Covering greasy side chains on a protein surface is usually rewarding, while cutting polar ones off from water is costly. This site on the ubiquitin fusion degradation protein of Camellia sinensis mixes both kinds, mostly on strands and loops, so a nanobody has to balance the two. Calculation supplied every structure and every verdict on binding here, and nothing was measured.

Target: MDNHDSYEQHYFCHHTDMPNLDNGDKIIMPLSSLDRLTSLKIDYPMLLETLNPKTGRVSHCGVLEFTAEEGNIYTPRWMMKNMGLEEGDVVLIKSASLPKGTYIKLQPHKKEFVELSNPKALLEAKLRNFSCLSTSDTIMLMHNNKKFYIDVVQTKPGFVISVIETDCEVDFAIPLDCTEPENQFDRRL

Starting nanobody: QVQLQESGGGLVQAGGSLRLSCAASGNIYSIYPAGWYRQAPGKEREFVAGILESRDIEYADSVKGRFTISRDNAKNTVYLQMNSLKPEDTAVYYCAVMLIHRDDVGPRGFYWGQGTQVTVSS

Numbering runs sequentially along each chain, without an antibody scheme. Swaps are always in the nanobody, and each mutant was compared with the working design, the best so far.

## Mutant 1

The swaps were Leu52 to Tyr and Glu53 to Lys in CDR2, plus Arg108 to Lys in CDR3. Leu52 had rested on target Phe159, while the other two only grazed the target. The mutant was predicted to bind more tightly and became the working design. In a shifted pose, Tyr52 reached target Gln154 as well as Phe159, Lys108 formed a salt bridge with target Asp151, and Lys53 had no steady partner. Either new contact could have helped.

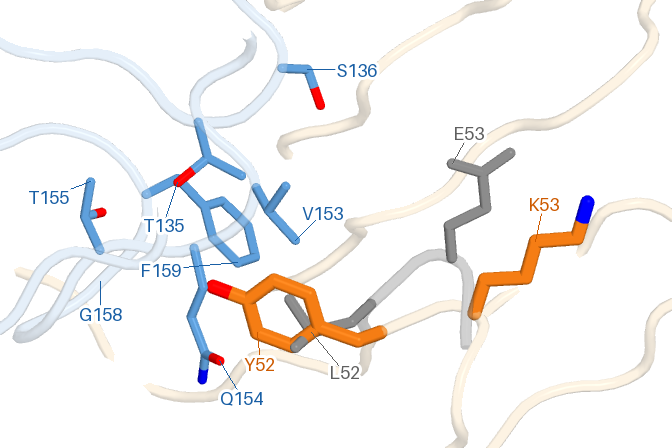
Leu52 to Tyr and Glu53 to Lys near target Gln154 and Phe159, with old side chains gray, new ones orange and target residues blue. Dashes in these pictures mark polar contacts in a single prediction; the text counts only contacts that most of the models share.

## Mutant 2

Glu58 to Leu came with Tyr111 to Trp. Glu58 had touched target Pro157 and hydrogen-bonded to the Gly158 backbone, while Tyr111 lay against target Gly56 and Arg57, hydrogen-bonding to the latter. The calculation strongly disfavored the pair. Leu58 could not make the backbone bond, and although Trp111 found the target's Thr55 backbone, framework Trp112 lost its bond to target Glu49. The lost polar contacts may have outweighed the gains.

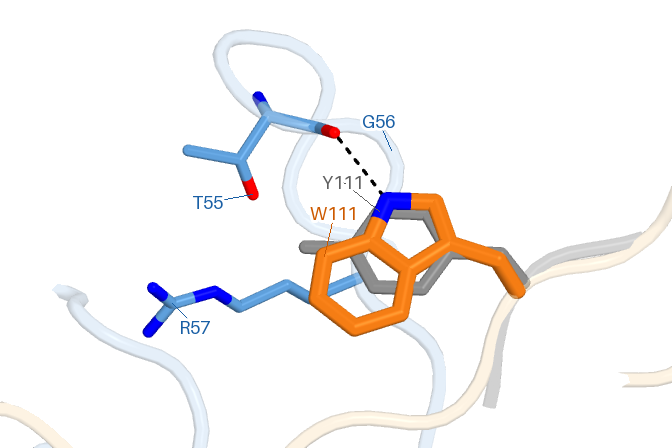
Tyr111 to Trp beside target Thr55, Gly56 and Arg57.

## Mutant 3

Two CDR3 swaps followed, Pro107 to Ala and Phe110 to Pro. Pro107 had brushed target Asn82. Phe110 had covered target Val58, Phe159 and Val160 and paired backbones with Val58. Predicted binding was much weaker. The pose moved, Ala107 met target Ser136, and Pro110 retained only Val160. Proline lacks both an aromatic ring and a backbone NH, which plausibly explains the lost contacts.

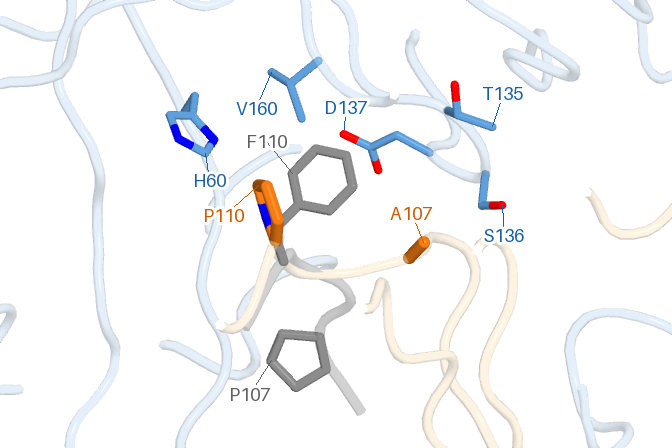
Phe110 to Pro and Pro107 to Ala near target Ser136 and Val160, with the old binder laid onto the new pose.

## Mutant 4

Pro107 to Ile changed just that light contact with target Asn82. This mutant was predicted to bind more weakly, even though Ile107 leaned on target Arg57 and Lys108 gained a hydrogen bond to target Thr138. The contacts don't explain it, but proline's rigidity may have supported the loop.

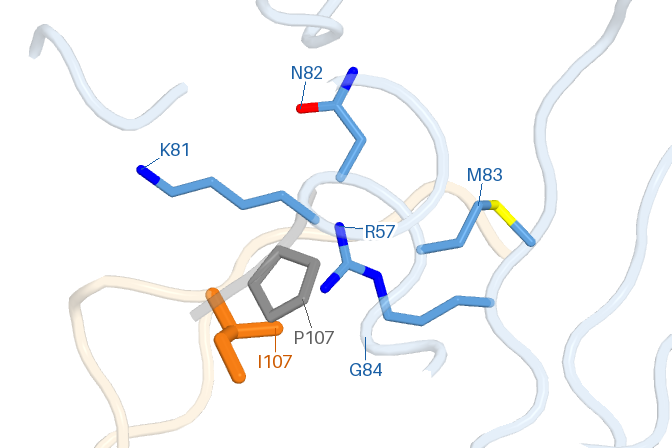
Pro107 to Ile near target Arg57 and Asn82.

## Mutant 5

Gly109 to Arg added a long, charged side chain where CDR3 had skimmed target Arg57, Val58 and Asp137. It was heavily disfavored by the calculation. No reliable binding arrangement emerged, so crowding is only a guess.

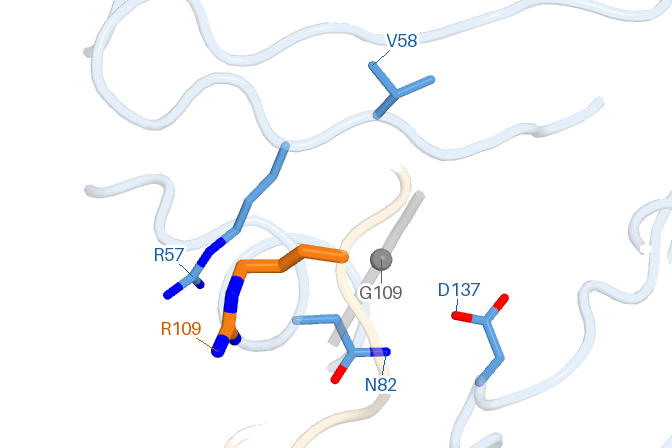
Gly109 to Arg near target Arg57, Val58 and Asp137.

## Mutant 6

Tyr111 to Ile replaced the ring that lay along target Gly56 and Arg57. Predicted binding hardly changed, and Tyr111 stayed. Ile111 still touched Arg57, and the backbones of binder Leu99 and Gly109 gained hydrogen bonds to it. A nonaromatic hydrophobe apparently sufficed.

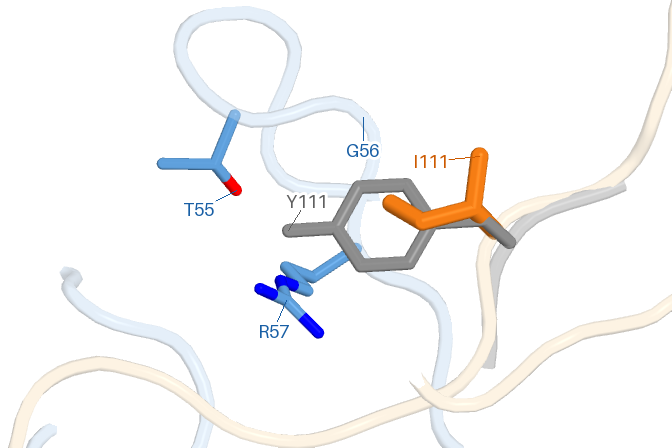
Tyr111 to Ile beside target Gly56 and Arg57.

## Mutant 7

Gly109 to Thr put a small, branched side chain at the glycine near target Arg57, Val58 and Asp137. The model predicted far weaker binding. Thr109 reached Arg57, but neighboring Phe110 came off target Val58 and Val160, and Trp112 lost its bond to target Glu49. Together with the arginine result, this suggests the loop needs glycine's smallness or backbone freedom.

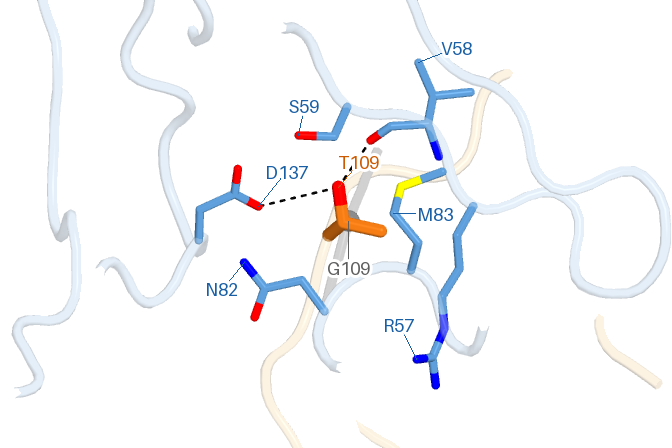
Gly109 to Thr near target Arg57, Val58 and Asp137.

## Mutant 8

Tyr32 to Asn in CDR1 was paired with His101 to Phe in CDR3. Tyr32 had grazed target Ser136, and His101 had no lasting contact. The calculation favored this mutant, which became the working design. Neither new residue touched the target steadily. Binder Gln1 regained target Thr55 and Phe47 left target Phe159, but the contacts offer no clear explanation.

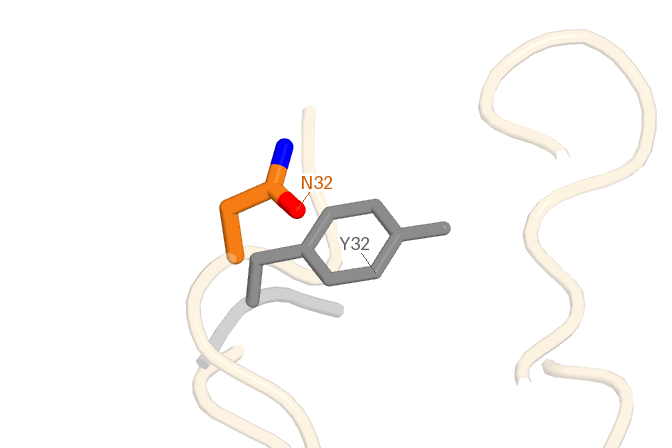
Tyr32 to Asn, with no target residue close enough to draw.

## Mutant 9

Next came Tyr52 to Asn and Glu58 to Gly. Tyr52 had covered target Gln154 and Phe159 and bonded to the Thr155 backbone, while Glu58 held target Pro157 and Gly158. The mutant was predicted to bind much more weakly. The pose shifted, Asn52 just brushed target Val153, and Gly58 had no steady partner. CDR2 had probably lost its grip on this stretch.

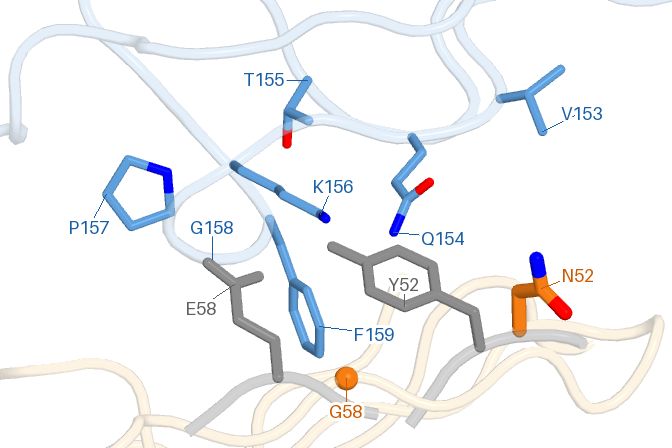
Tyr52 to Asn and Glu58 to Gly along target Val153 through Phe159.

## Mutant 10

This one combined Tyr29 to Arg, Asp56 to Tyr and Phe110 to Ile. Tyr29 had skimmed the target's C-terminal tail, Asp56 had no steady partner, and Phe110 sat on target Val58 and Phe159. The combination was disfavored by the calculation. Arg29 met target Phe185, and Tyr56 met target Lys156 and Leu189. Ile110 kept the backbone pairing with Val58 but lost the ring's packing, which those peripheral gains perhaps couldn't replace.

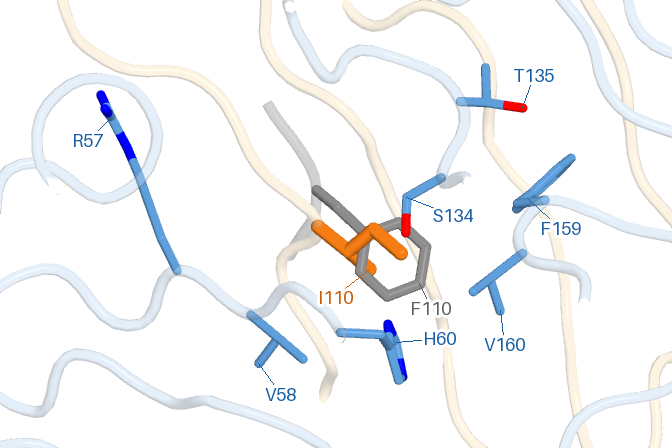
Phe110 to Ile near target Val58, Phe159 and Val160.

## Mutant 11

The swaps were Asp56 to Asn, Ala96 to Glu and Lys108 to Arg. Asp56 was free of steady contacts, Ala96 touched target Phe159, and the Lys108 backbone bonded to target Arg57. Predicted binding fell sharply. Asn56 grazed target Gln154, Glu96 put a charge against Phe159, and Arg108 made new hydrogen bonds but sat near the like-charged target Arg187. Either charge placement could have hurt.

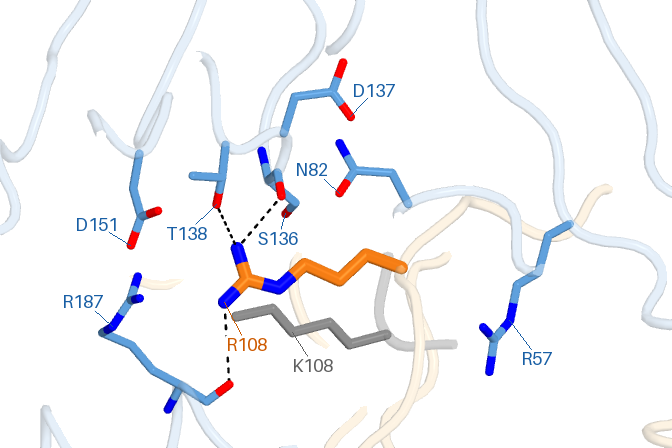
Lys108 to Arg near target Arg57, Asn82 and Arg187.

## Mutant 12

Tyr52 to Gly and Tyr111 to Ser removed the rings lying on target Gln154 and Phe159, and on target Gly56 and Arg57, respectively. The calculation came out strongly against this mutant. In a shifted pose, Gly52 made no steady contact and Ser111 scarcely reached Gly56. Lost packing at both places is the likely reason.

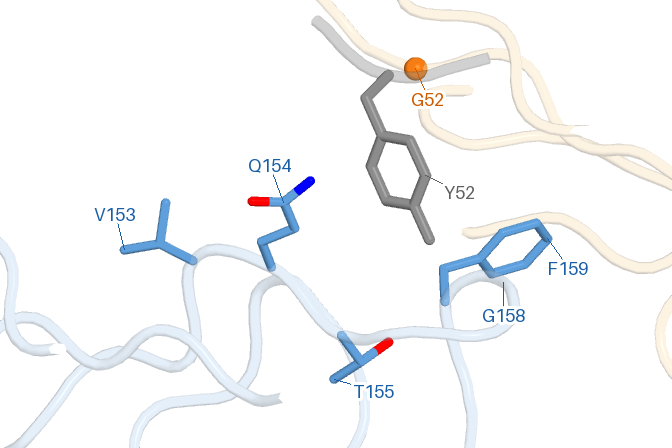
Tyr52 to Gly near target Gln154, Thr155 and Phe159.

## Mutant 13

Tyr52 to Met accompanied Lys53 to Arg. Tyr52 had touched target Gln154, Phe159 and the Thr155 backbone, whereas Lys53 had no steady partner. Weaker binding was predicted. Met52 kept Gln154 and Phe159 but lacked the hydrogen bond, and Arg53 only brushed target Gln107 and Val153. Tyrosine's ring or hydroxyl may matter, though the swaps weren't separated.

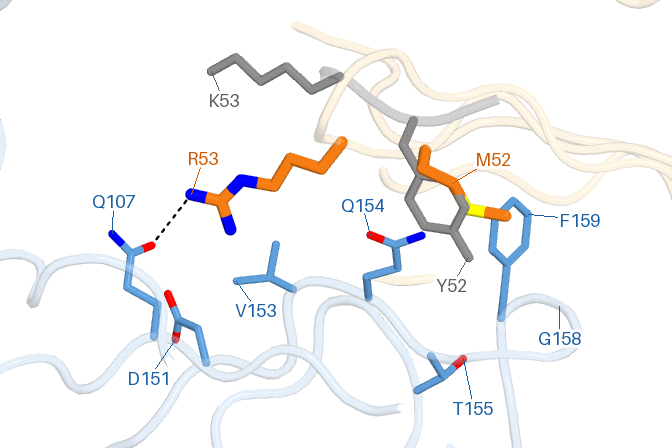
Tyr52 to Met and Lys53 to Arg near target Gln107, Val153, Gln154 and Phe159.

## Mutant 14

Pro33 to Ala trimmed a CDR1 residue resting on target Thr135 and Phe159. The mutant was predicted to bind more tightly and was carried forward. Ala33 kept only Phe159, but Asn32 gained a hydrogen bond to target Ser136, and Phe47 returned to Phe159. A smaller, less constrained residue may have let its neighbors settle.

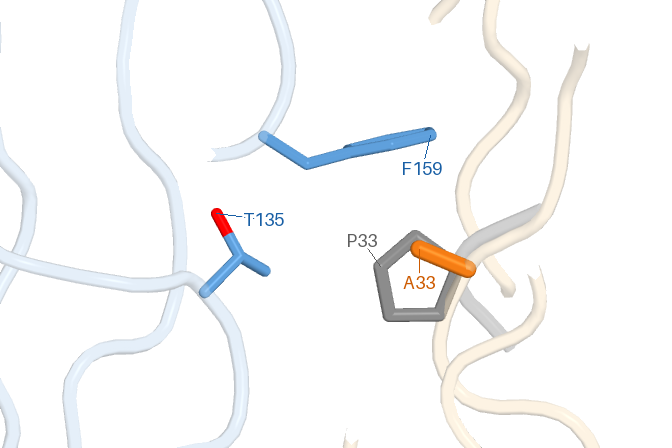
Pro33 to Ala beside target Thr135 and Phe159.

## Mutant 15

Ala96 to Glu was now tried alone, at the methyl group touching target Phe159. It was strongly disfavored by the calculation. Glu96 made only glancing contact with the ring, and Lys108 lost its backbone bond to target Arg57. A larger, charged group probably suits this greasy spot poorly, which could also account for mutant 11.

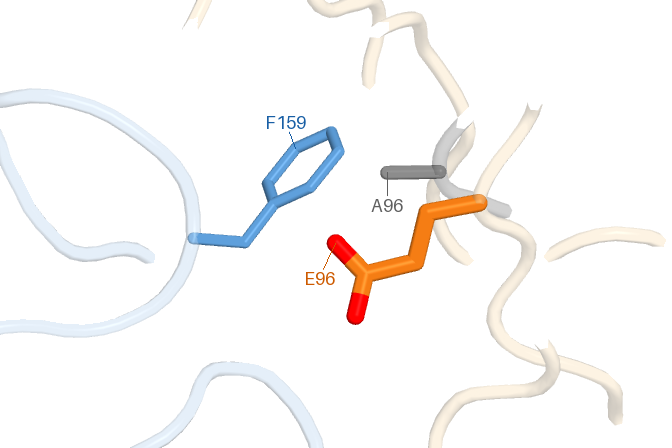
Ala96 to Glu beside target Phe159.

## Mutant 16

Ala33 to Pro, Pro107 to Phe and Tyr111 to Ser came together. Ala33 had touched target Phe159, Pro107 now lay against target Thr55, Arg57 and Met83, and Tyr111 covered target Gly56 and Arg57. The mutant was predicted to bind far more weakly. The pose shifted, Phe107 met target Arg57 and Gly84, and Ser111 made only faint contact. Pro33 regained target Thr135, but Tyr37 and Phe47 both came off Phe159. Uncovering that ring may have contributed.

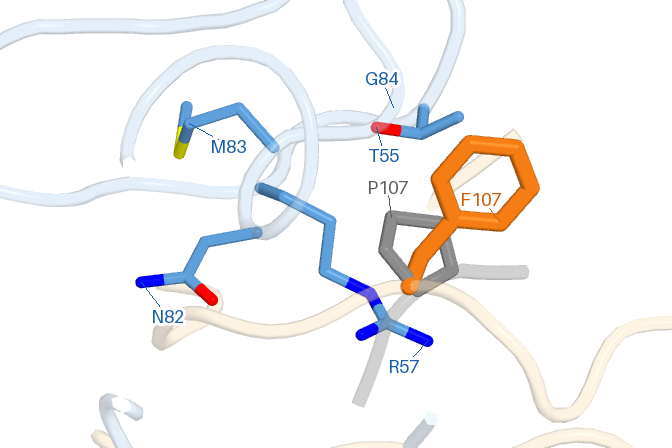
Pro107 to Phe near target Thr55, Arg57, Met83 and Gly84.

## Mutant 17

Asp56 to Glu lengthened a CDR2 side chain that had grazed target Gln154. The calculation found essentially no difference, so Asp56 stayed. Glu56 gained a hydrogen bond to Gln154 and a salt bridge with target Lys156. Water may compete too well for such contacts to add much.

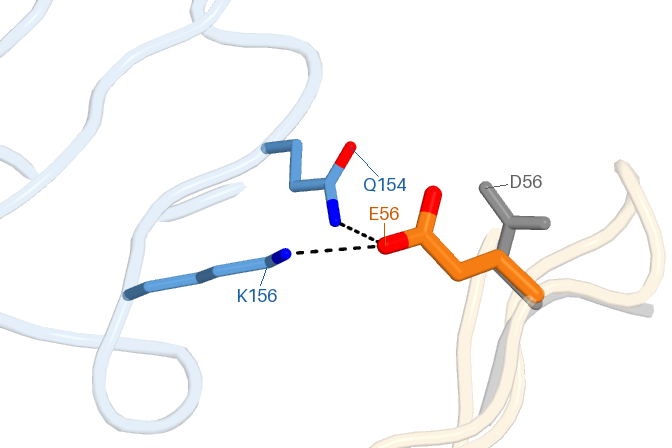
Asp56 to Glu beside target Gln154 and Lys156.

The best design overall was mutant 14, carrying Tyr32 to Asn, Pro33 to Ala, Leu52 to Tyr, Glu53 to Lys, His101 to Phe and Arg108 to Lys. It was predicted to bind far more tightly than the start, with a confidently modelled interface.

Final nanobody: QVQLQESGGGLVQAGGSLRLSCAASGNIYSINAAGWYRQAPGKEREFVAGIYKSRDIEYADSVKGRFTISRDNAKNTVYLQMNSLKPEDTAVYYCAVMLIFRDDVGPKGFYWGQGTQVTVSS

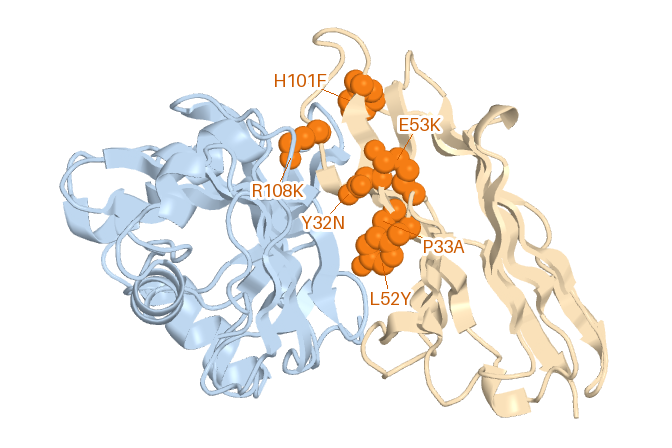
The whole final complex, with the target pale blue, the binder pale orange and side chains that differ from the start as orange spheres.

For this target, the predictions favor surrounding its Phe159 with the binder's aromatics at 37, 47, 52 and 110, Met98, and small alanines at 33 and 96. They favor keeping Glu58 bonded to the target's Gly158 backbone, though that residue was never changed alone. Along target Thr55 to Val58, they favor Pro107, Gly109, a Phe110 that pairs backbones with Val58, and a sizeable side chain such as Tyr or Ile at 111. The best model also had Trp112 hydrogen-bonded to target Glu49, and Asn32 and Lys108 to target Ser136, although Lys108's early salt bridge did not persist.

The calculations argue against charge at 96, a side chain at 109 and, from combined swaps only, shrinking 52 or 110 or putting serine at 111. An extra salt bridge at the rim brought no predicted gain.